The target was a protein-tyrosine-phosphatase from Asticcacaulis.

Target sequence: MSPRNILFLCSYNAGRAMVAKGILNAFASPDYRAFAAGDEPEPTPCPEALSVLARHLETVQGVRVKHWSVFTRLGAPKIDVVISLCNNAMGEICPVTLPGRPLTAHWNITDPSMATDAAARRAAFEQVYQELYARITDLIEIPLTKQGKKLEKTINAIGWLNARAA

Starting binder, a nanobody numbered sequentially: QVQLQESGGGLVQPGGSLRLSCAASGSISRAVFVGWYRQAPGKQREQVATILIRGRLRYADSVKGRFTISRDNAKNTVYLQMNSLKPEDTAVYYCNARFLTGGLGAVDSWGQGTQVTVSS

Predicted starting complex, target first:
Amino acid sequence: MSPRNILFLCSYNAGRAMVAKGILNAFASPDYRAFAAGDEPEPTPCPEALSVLARHLETVQGVRVKHWSVFTRLGAPKIDVVISLCNNAMGEICPVTLPGRPLTAHWNITDPSMATDAAARRAAFEQVYQELYARITDLIEIPLTKQGKKLEKTINAIGWLNARAA
Amino acid sequence: QVQLQESGGGLVQPGGSLRLSCAASGSISRAVFVGWYRQAPGKQREQVATILIRGRLRYADSVKGRFTISRDNAKNTVYLQMNSLKPEDTAVYYCNARFLTGGLGAVDSWGQGTQVTVSS
Repeated sequence: MSPRNILFLCSYNAGRAMVAKGILNAFASPDYRAFAAGDEPEPTPCPEALSVLARHLETVQGVRVKHWSVFTRLGAPKIDVVISLCNNAMGEICPVTLPGRPLTAHWNITDPSMATDAAARRAAFEQVYQELYARITDLIEIPLTKQGKKLEKTINAIGWLNARAA
Repeated sequence: QVQLQESGGGLVQPGGSLRLSCAASGSISRAVFVGWYRQAPGKQREQVATILIRGRLRYADSVKGRFTISRDNAKNTVYLQMNSLKPEDTAVYYCNARFLTGGLGAVDSWGQGTQVTVSS
């Protein structure tokens, strides 16, 4: 059985998306696999995202940030669910069109790089990690038999009703 | 890529016990996930028991209290102790391990499976 492929997406440096990818791939069963992308043509890794992941996952090396369009090419993994982390209330929008009509969800996460002080920025990335950990823990507990619009609604609801992960 | 090989399957009467072993060709101490799945004829493969990151355990409801997963990192081996076996436990049992790659990707290794048959 092929894994459920989840693409996490955010604007520019893809910092939030990288954090989400690392969490899902570290904590989920092989029924799930995560990918991350940004909408910047030549994105670069976010150093603070790498630092928070290293603190929680021991080692983080060789990370490259991909533009979402790589997932539209022949031979790319088929994406079953796209989860946008863009903060719509702050006017951040991540519109993408992928083949295969993936389910879509929005988990608005404030861009932690907006903090100007280094200590505040480190704390903001830690908070993003904790928010994503809780939501991803809920995501991977959804019964694999749930599909289609019911699954899409459930994933979207996680972004609204996010409870602390077990 | 780490290779996995299951052993310990066989024919057993209802109520009996078996211990499955999964030998790895390399270290599994850095695996973020190790586990056992099973597949009966005509059914989808299902999770049986897993060891998640930080040692958290997960069992399928149908096996709780009867099956125990463990691992021995020094021997690069994962075990499944199966007690009080029932005919519905009849399946091919597969071992799995997941590793993080350097790019935050995941690589999954699967064994070839071992048959467990519980006959009345």

All structures and binding outcomes here were computed, and none has been measured.

## Candidate 1: F33→I

The binder's F33, in CDR1, rested against target A28, S29 and P30. F33→I yielded a far looser predicted binder, with no reliable pose. Isoleucine probably could not cover this loop as a flat ring did.

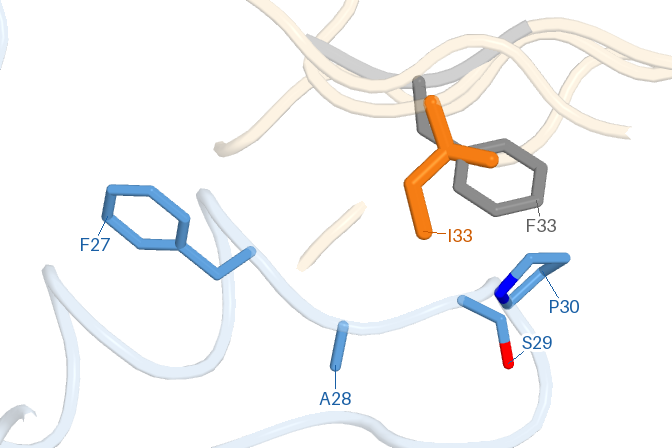
F33→I overlaid on the earlier pose near target A28, S29 and P30, with the old side chain gray, the new orange and target residues blue. Each close-up shows one of several predicted models, with close polar atoms joined by dashes; the text follows the consensus of the predictions, so the two can differ.

## Candidate 2: G103→D

In CDR3, G103 made backbone hydrogen bonds to target K21 and Q61. The G103→D variant was predicted to bind more strongly and became the baseline. Aspartate lost the Q61 bond, kept the K21 bond and packed against target V63. That packing may have helped, as may an acid near a lysine.

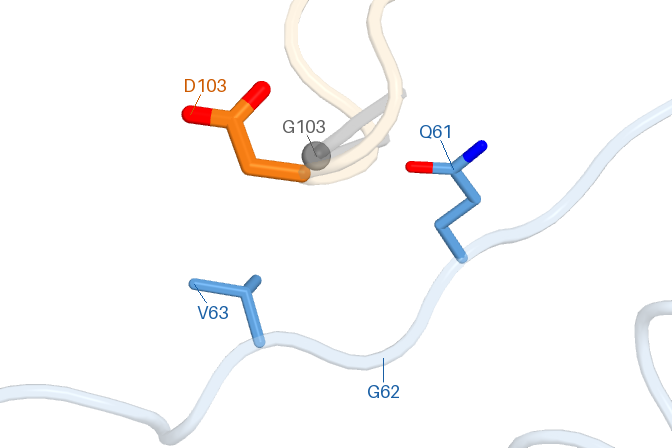
G103→D beside target Q61, G62 and V63.

## Candidate 3: R54→V, N96→W, A106→Q

The binder's R54 hydrogen-bonded to the backbone of target R55 and H56, while N96 touched target P30 and A106 target N25. The predicted outcome against the baseline was a large loss. Valine made no lasting contact, tryptophan stayed on P30, and glutamine only grazed target N25 and R33. The binder's F33 and D108 also stopped packing on P30, suggesting crowding by tryptophan, although no mutation was isolated.

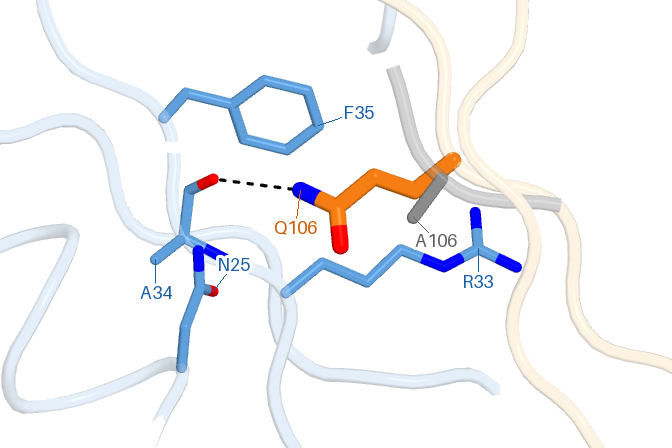
A106→Q near target N25 and R33, with the old binder overlaid on the new pose.

## Candidate 4: R56→K

R56, in CDR2, hydrogen-bonded to target Y133. Predicted binding was essentially unchanged with R56→K, and the baseline stayed. The shorter lysine only brushed Y133, so that bond probably contributed little.

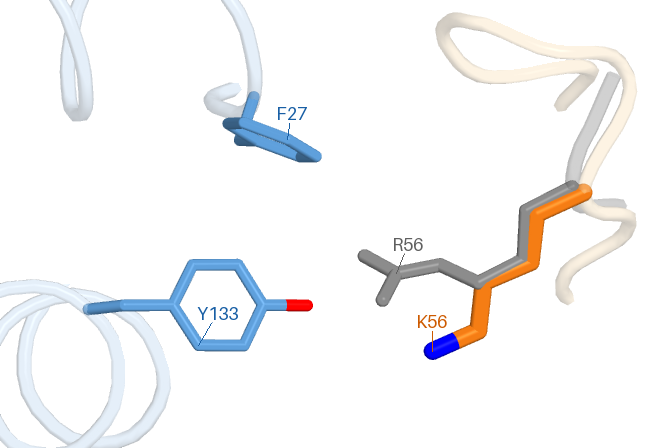
R56→K beside target F27 and Y133.

## Candidate 5: L52→I, R54→Y, R98→Y

The binder's L52 grazed target F27, R54 bonded to the backbone of target R55 and H56, and R98 to that of target N25 and Y32. Together the mutations yielded a far looser predicted binder. No dependable pose emerged. Arginine can donate hydrogen bonds to several backbone carbonyls at once, which tyrosine cannot, so either arginine's removal could have been responsible.

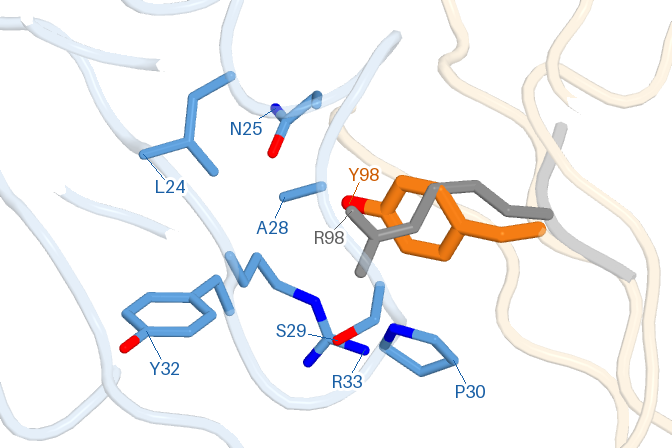
R98→Y overlaid on the earlier pose near target N25, S29 and Y32.

## Candidate 6: L100→V

L100, in CDR3, lay against target N25 and A26. The L100→V variant was predicted to bind about as strongly as the baseline and was not kept. Valine held only A26, and the binder's R98 lost its N25 bond, yet a smaller hydrophobic group apparently sufficed.

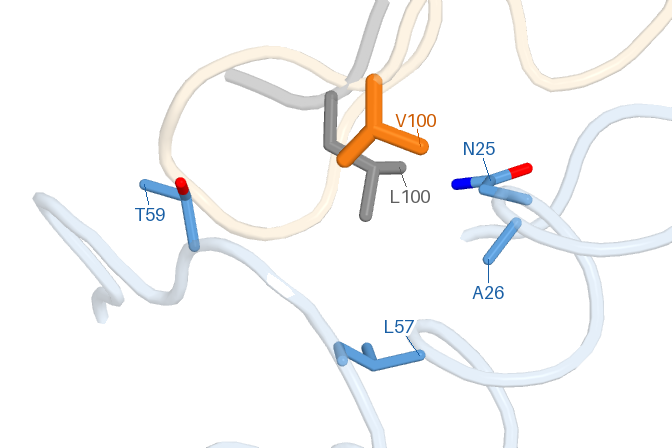
L100→V beside target N25 and A26.

## Candidate 7: D108→K

The binder's D108 packed against target P30 and formed a salt bridge with target R33. The computed result of D108→K was a large loss, leaving the pose uncertain. Charge reversal likely turned attraction into repulsion where the binder's R98 already lay close to R33.

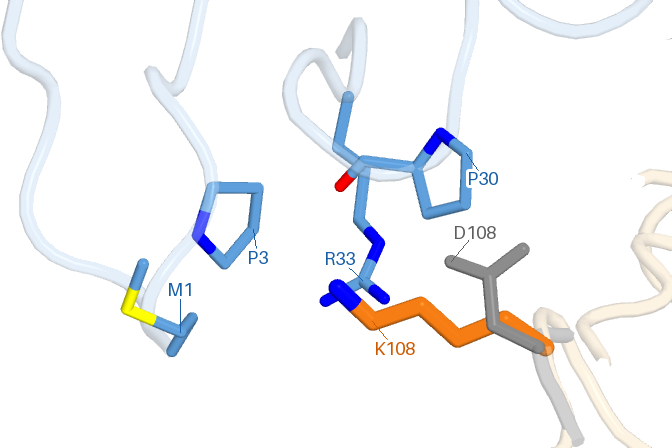
D108→K overlaid on the earlier pose near target P30 and R33.

## Candidate 8: R58→A, R98→Y, D108→I

The binder's R58 and D108 formed salt bridges with target E141 and R33, respectively, while R98 bonded to the target backbone. Predicted binding fell sharply, and the model found no reliable pose. Three charged contacts had been removed together, so the damage could not be apportioned.

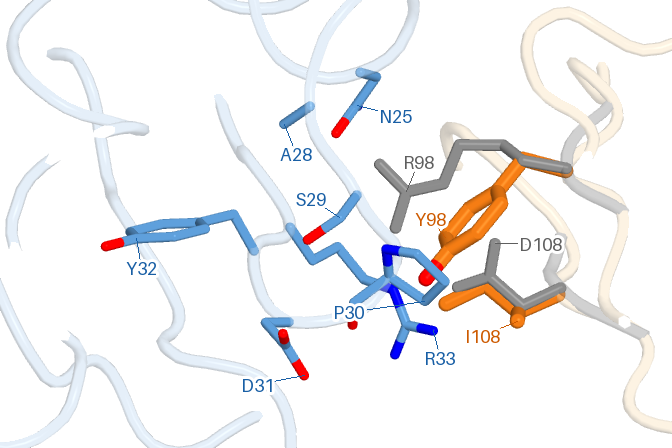
R98→Y and D108→I overlaid on the earlier pose near target P30, Y32 and R33.

## Candidate 9: L52→I, L100→I, D108→L

The binder's L52 brushed target F27, L100 touched target N25 and A26, and D108 paired with target R33. These mutations yielded a far looser predicted binder without a settled pose. The two isoleucine swaps were conservative, making the missing acid the likeliest cause, though an unproven one.

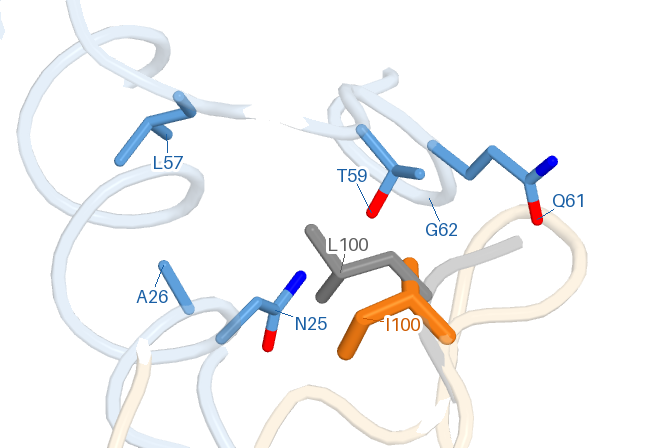
L100→I near target N25 and A26.

## Candidate 10: R30→G, F33→K, G102→S

The binder's R30 had no lasting contact, F33 covered target A28 to P30, and G102 grazed target Q61 and G62. This variant was predicted to bind less strongly than the baseline. Glycine made no contact, serine touched Q61, and lysine bonded to the backbone of target F27 and A28. Those bonds may not have repaid the lost ring packing, consistent with candidate 1.

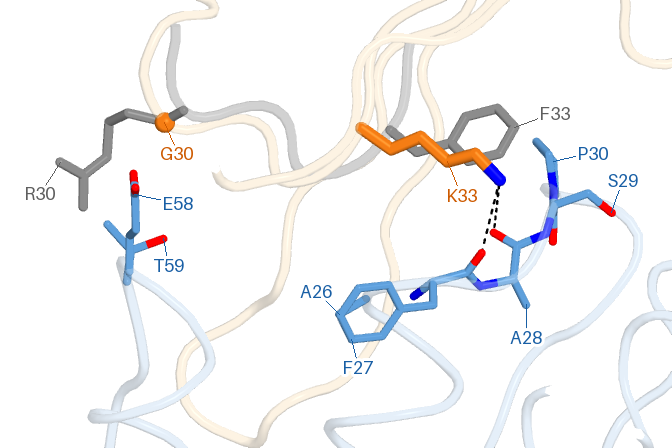
F33→K and R30→G near target F27, A28, P30 and T59.

## Candidate 11: I53→V, D103→T, L104→H

The binder's I53 touched target F27 and L57, and D103 target K21 and V63. L104 nestled among target M18, K21, G22 and V60, with a backbone bond to N25. The predicted outcome was a loss. In a different pose, valine touched target F27 and T137, threonine grazed target Q61, and histidine held nothing. A polar ring may have suited leucine's largely nonpolar site poorly, but the other mutations could also have contributed.

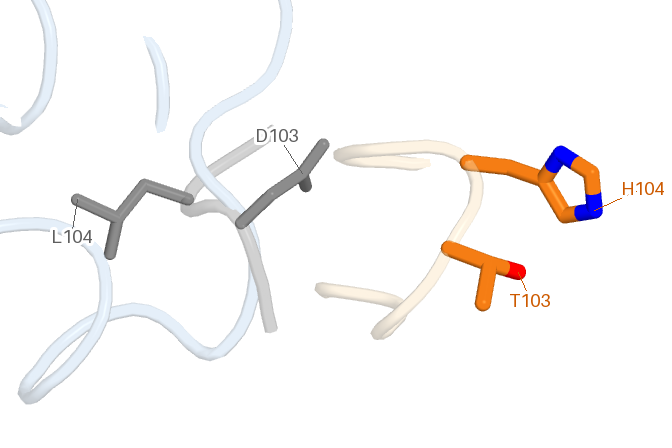
L104→H and D103→T, with the old binder overlaid on the new pose and no target residue near enough to draw.

## Candidate 12: I53→P

I53, in CDR2, spanned target F27 and L57. Predicted binding decreased with I53→P. Proline kept F27 but lost L57, probably for lack of reach.

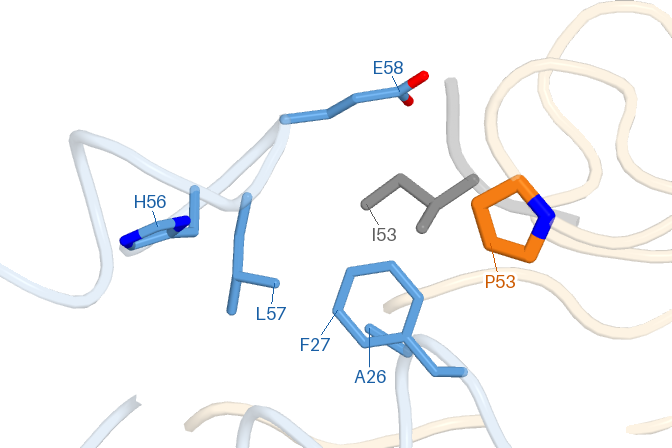
I53→P beside target F27 and L57.

## Candidate 13: A106→P

A106, in CDR3, lay against target N25. A106→P yielded a far tighter predicted binder, which became the baseline. Proline packed against both N25 and target R33, and may have stiffened CDR3 in a useful shape. The binder's R98 gained a bond to the backbone of target S29, while R58 traded its salt bridge with target E141 for bonds to the backbone of target F27 and A28.

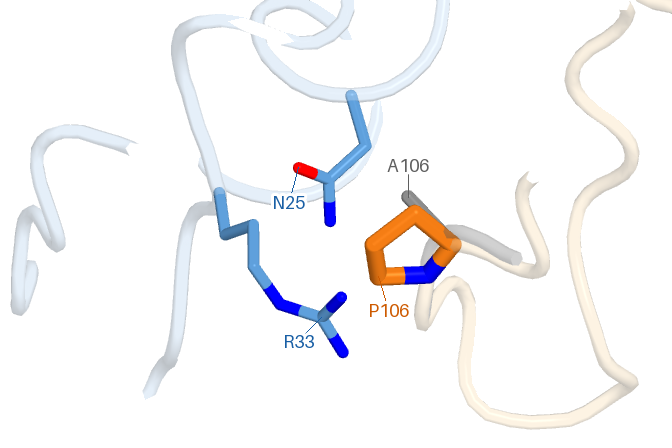
A106→P beside target N25 and R33.

## Candidate 14: I53→P

In the new baseline, the binder's I53 still touched target F27 and L57. This time the I53→P variant was predicted to bind far less strongly. L57 was lost again, along with other contacts, including that of the binder's L104 with target V60. Proline may have distorted CDR2 as well as shortening its reach.

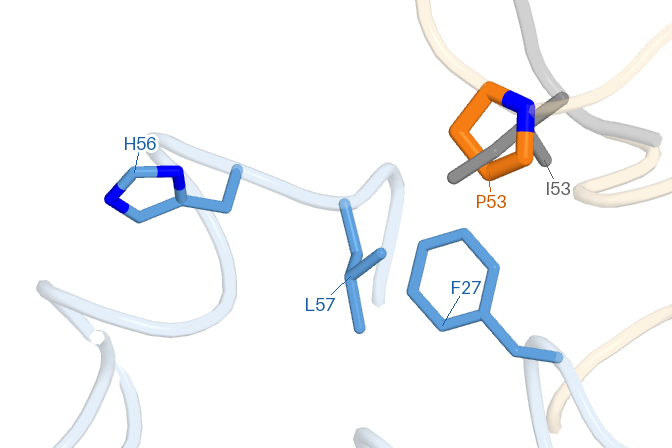
I53→P near target F27, H56 and L57.

## Candidate 15: L52→Y

The binder's L52 only skimmed target A26 and F27. The predicted outcome of L52→Y was a wash, so it was not kept. Tyrosine packed against F27 and bonded to the backbone of target F27 and A28, but the binder's R58 gave up those same bonds and returned to target E141. The exchange apparently added little overall.

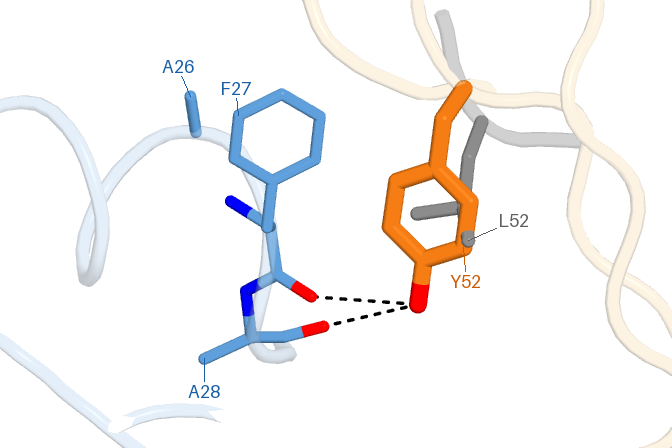
L52→Y beside target A26, F27 and A28.

## Candidate 16: N96→G, G102→S, L104→F

The binder's N96 grazed target P30 and G102 the target's Q61 to V63, while L104 sat among target M18, K21, G22, V60 and V63. Predicted binding dropped steeply. The pose shifted, neither glycine nor serine held a contact, and phenylalanine moved to a patch including target F35, V70 and F71. The ring may have been too bulky for leucine's site, though it was not tested alone.

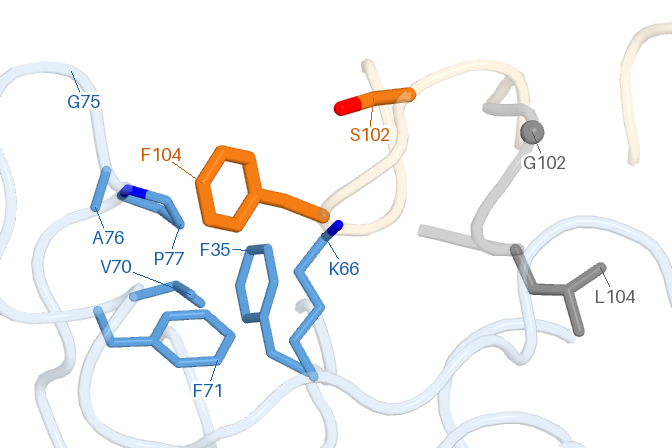
L104→F and G102→S near target F35, V70 and F71, with the old binder overlaid on the new pose.

## Candidate 17: L52→Y, G55→D, G105→D

The binder's L52 skimmed target A26 and F27, G55 had no lasting contact, and G105 brushed target K21 and N25. The combination yielded a tighter predicted binder and was kept. Tyrosine repeated its candidate 15 contacts, D55 made none, and D105 formed a salt bridge with K21. Since L52→Y alone had been neutral, that bridge was a plausible source of the gain, although it was not isolated.

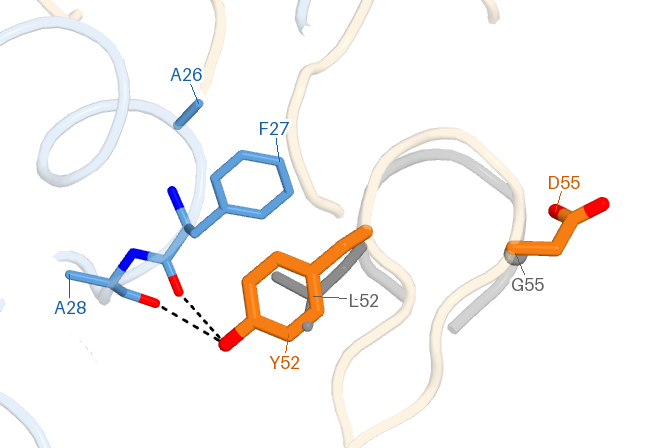
L52→Y and G55→D near target A26, F27 and A28.

## What the predictions favored

Candidate 17 was the best design, carrying L52→Y, G55→D, G103→D, G105→D and A106→P. Its interface was confidently modelled, and its predicted binding far exceeded the starting binder's.

Final sequence: QVQLQESGGGLVQPGGSLRLSCAASGSISRAVFVGWYRQAPGKQREQVATIYIRDRLRYADSVKGRFTISRDNAKNTVYLQMNSLKPEDTAVYYCNARFLTGDLDPVDSWGQGTQVTVSS

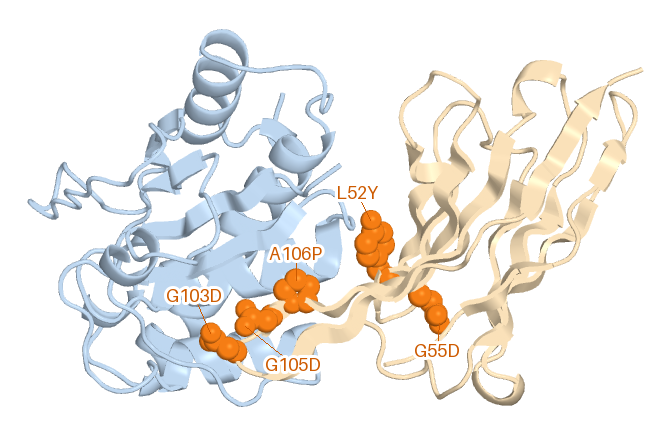
The final complex, with the target pale blue, the binder pale orange and side chains that differ from the start as orange spheres.

The predictions favored a binder that gripped the target's K21 to R33 stretch and its loop around V60. Nonpolar contacts came from an aromatic F33 over target A28 to P30, I53 spanning target F27 and L57, and L104 against target G22, V60 and V63. Proline at binder position 106, against target N25 and R33, gave the largest predicted gain.

Acids suited the target's basic patch: in the final model, the binder's D103 paired with target K21, R64 and K66, and D105 with K21. The binder's R98 bonded to the target backbone and seemed worth keeping, though it was never mutated alone. So did D108, whose every replacement accompanied a large predicted loss, even though its salt bridge was absent from the final model.

Binder positions 52, 56 and 100 tolerated the single substitutions tried. The predictions disfavored isoleucine at 33, proline at 53, lysine at 108 and, less certainly, rings at 104.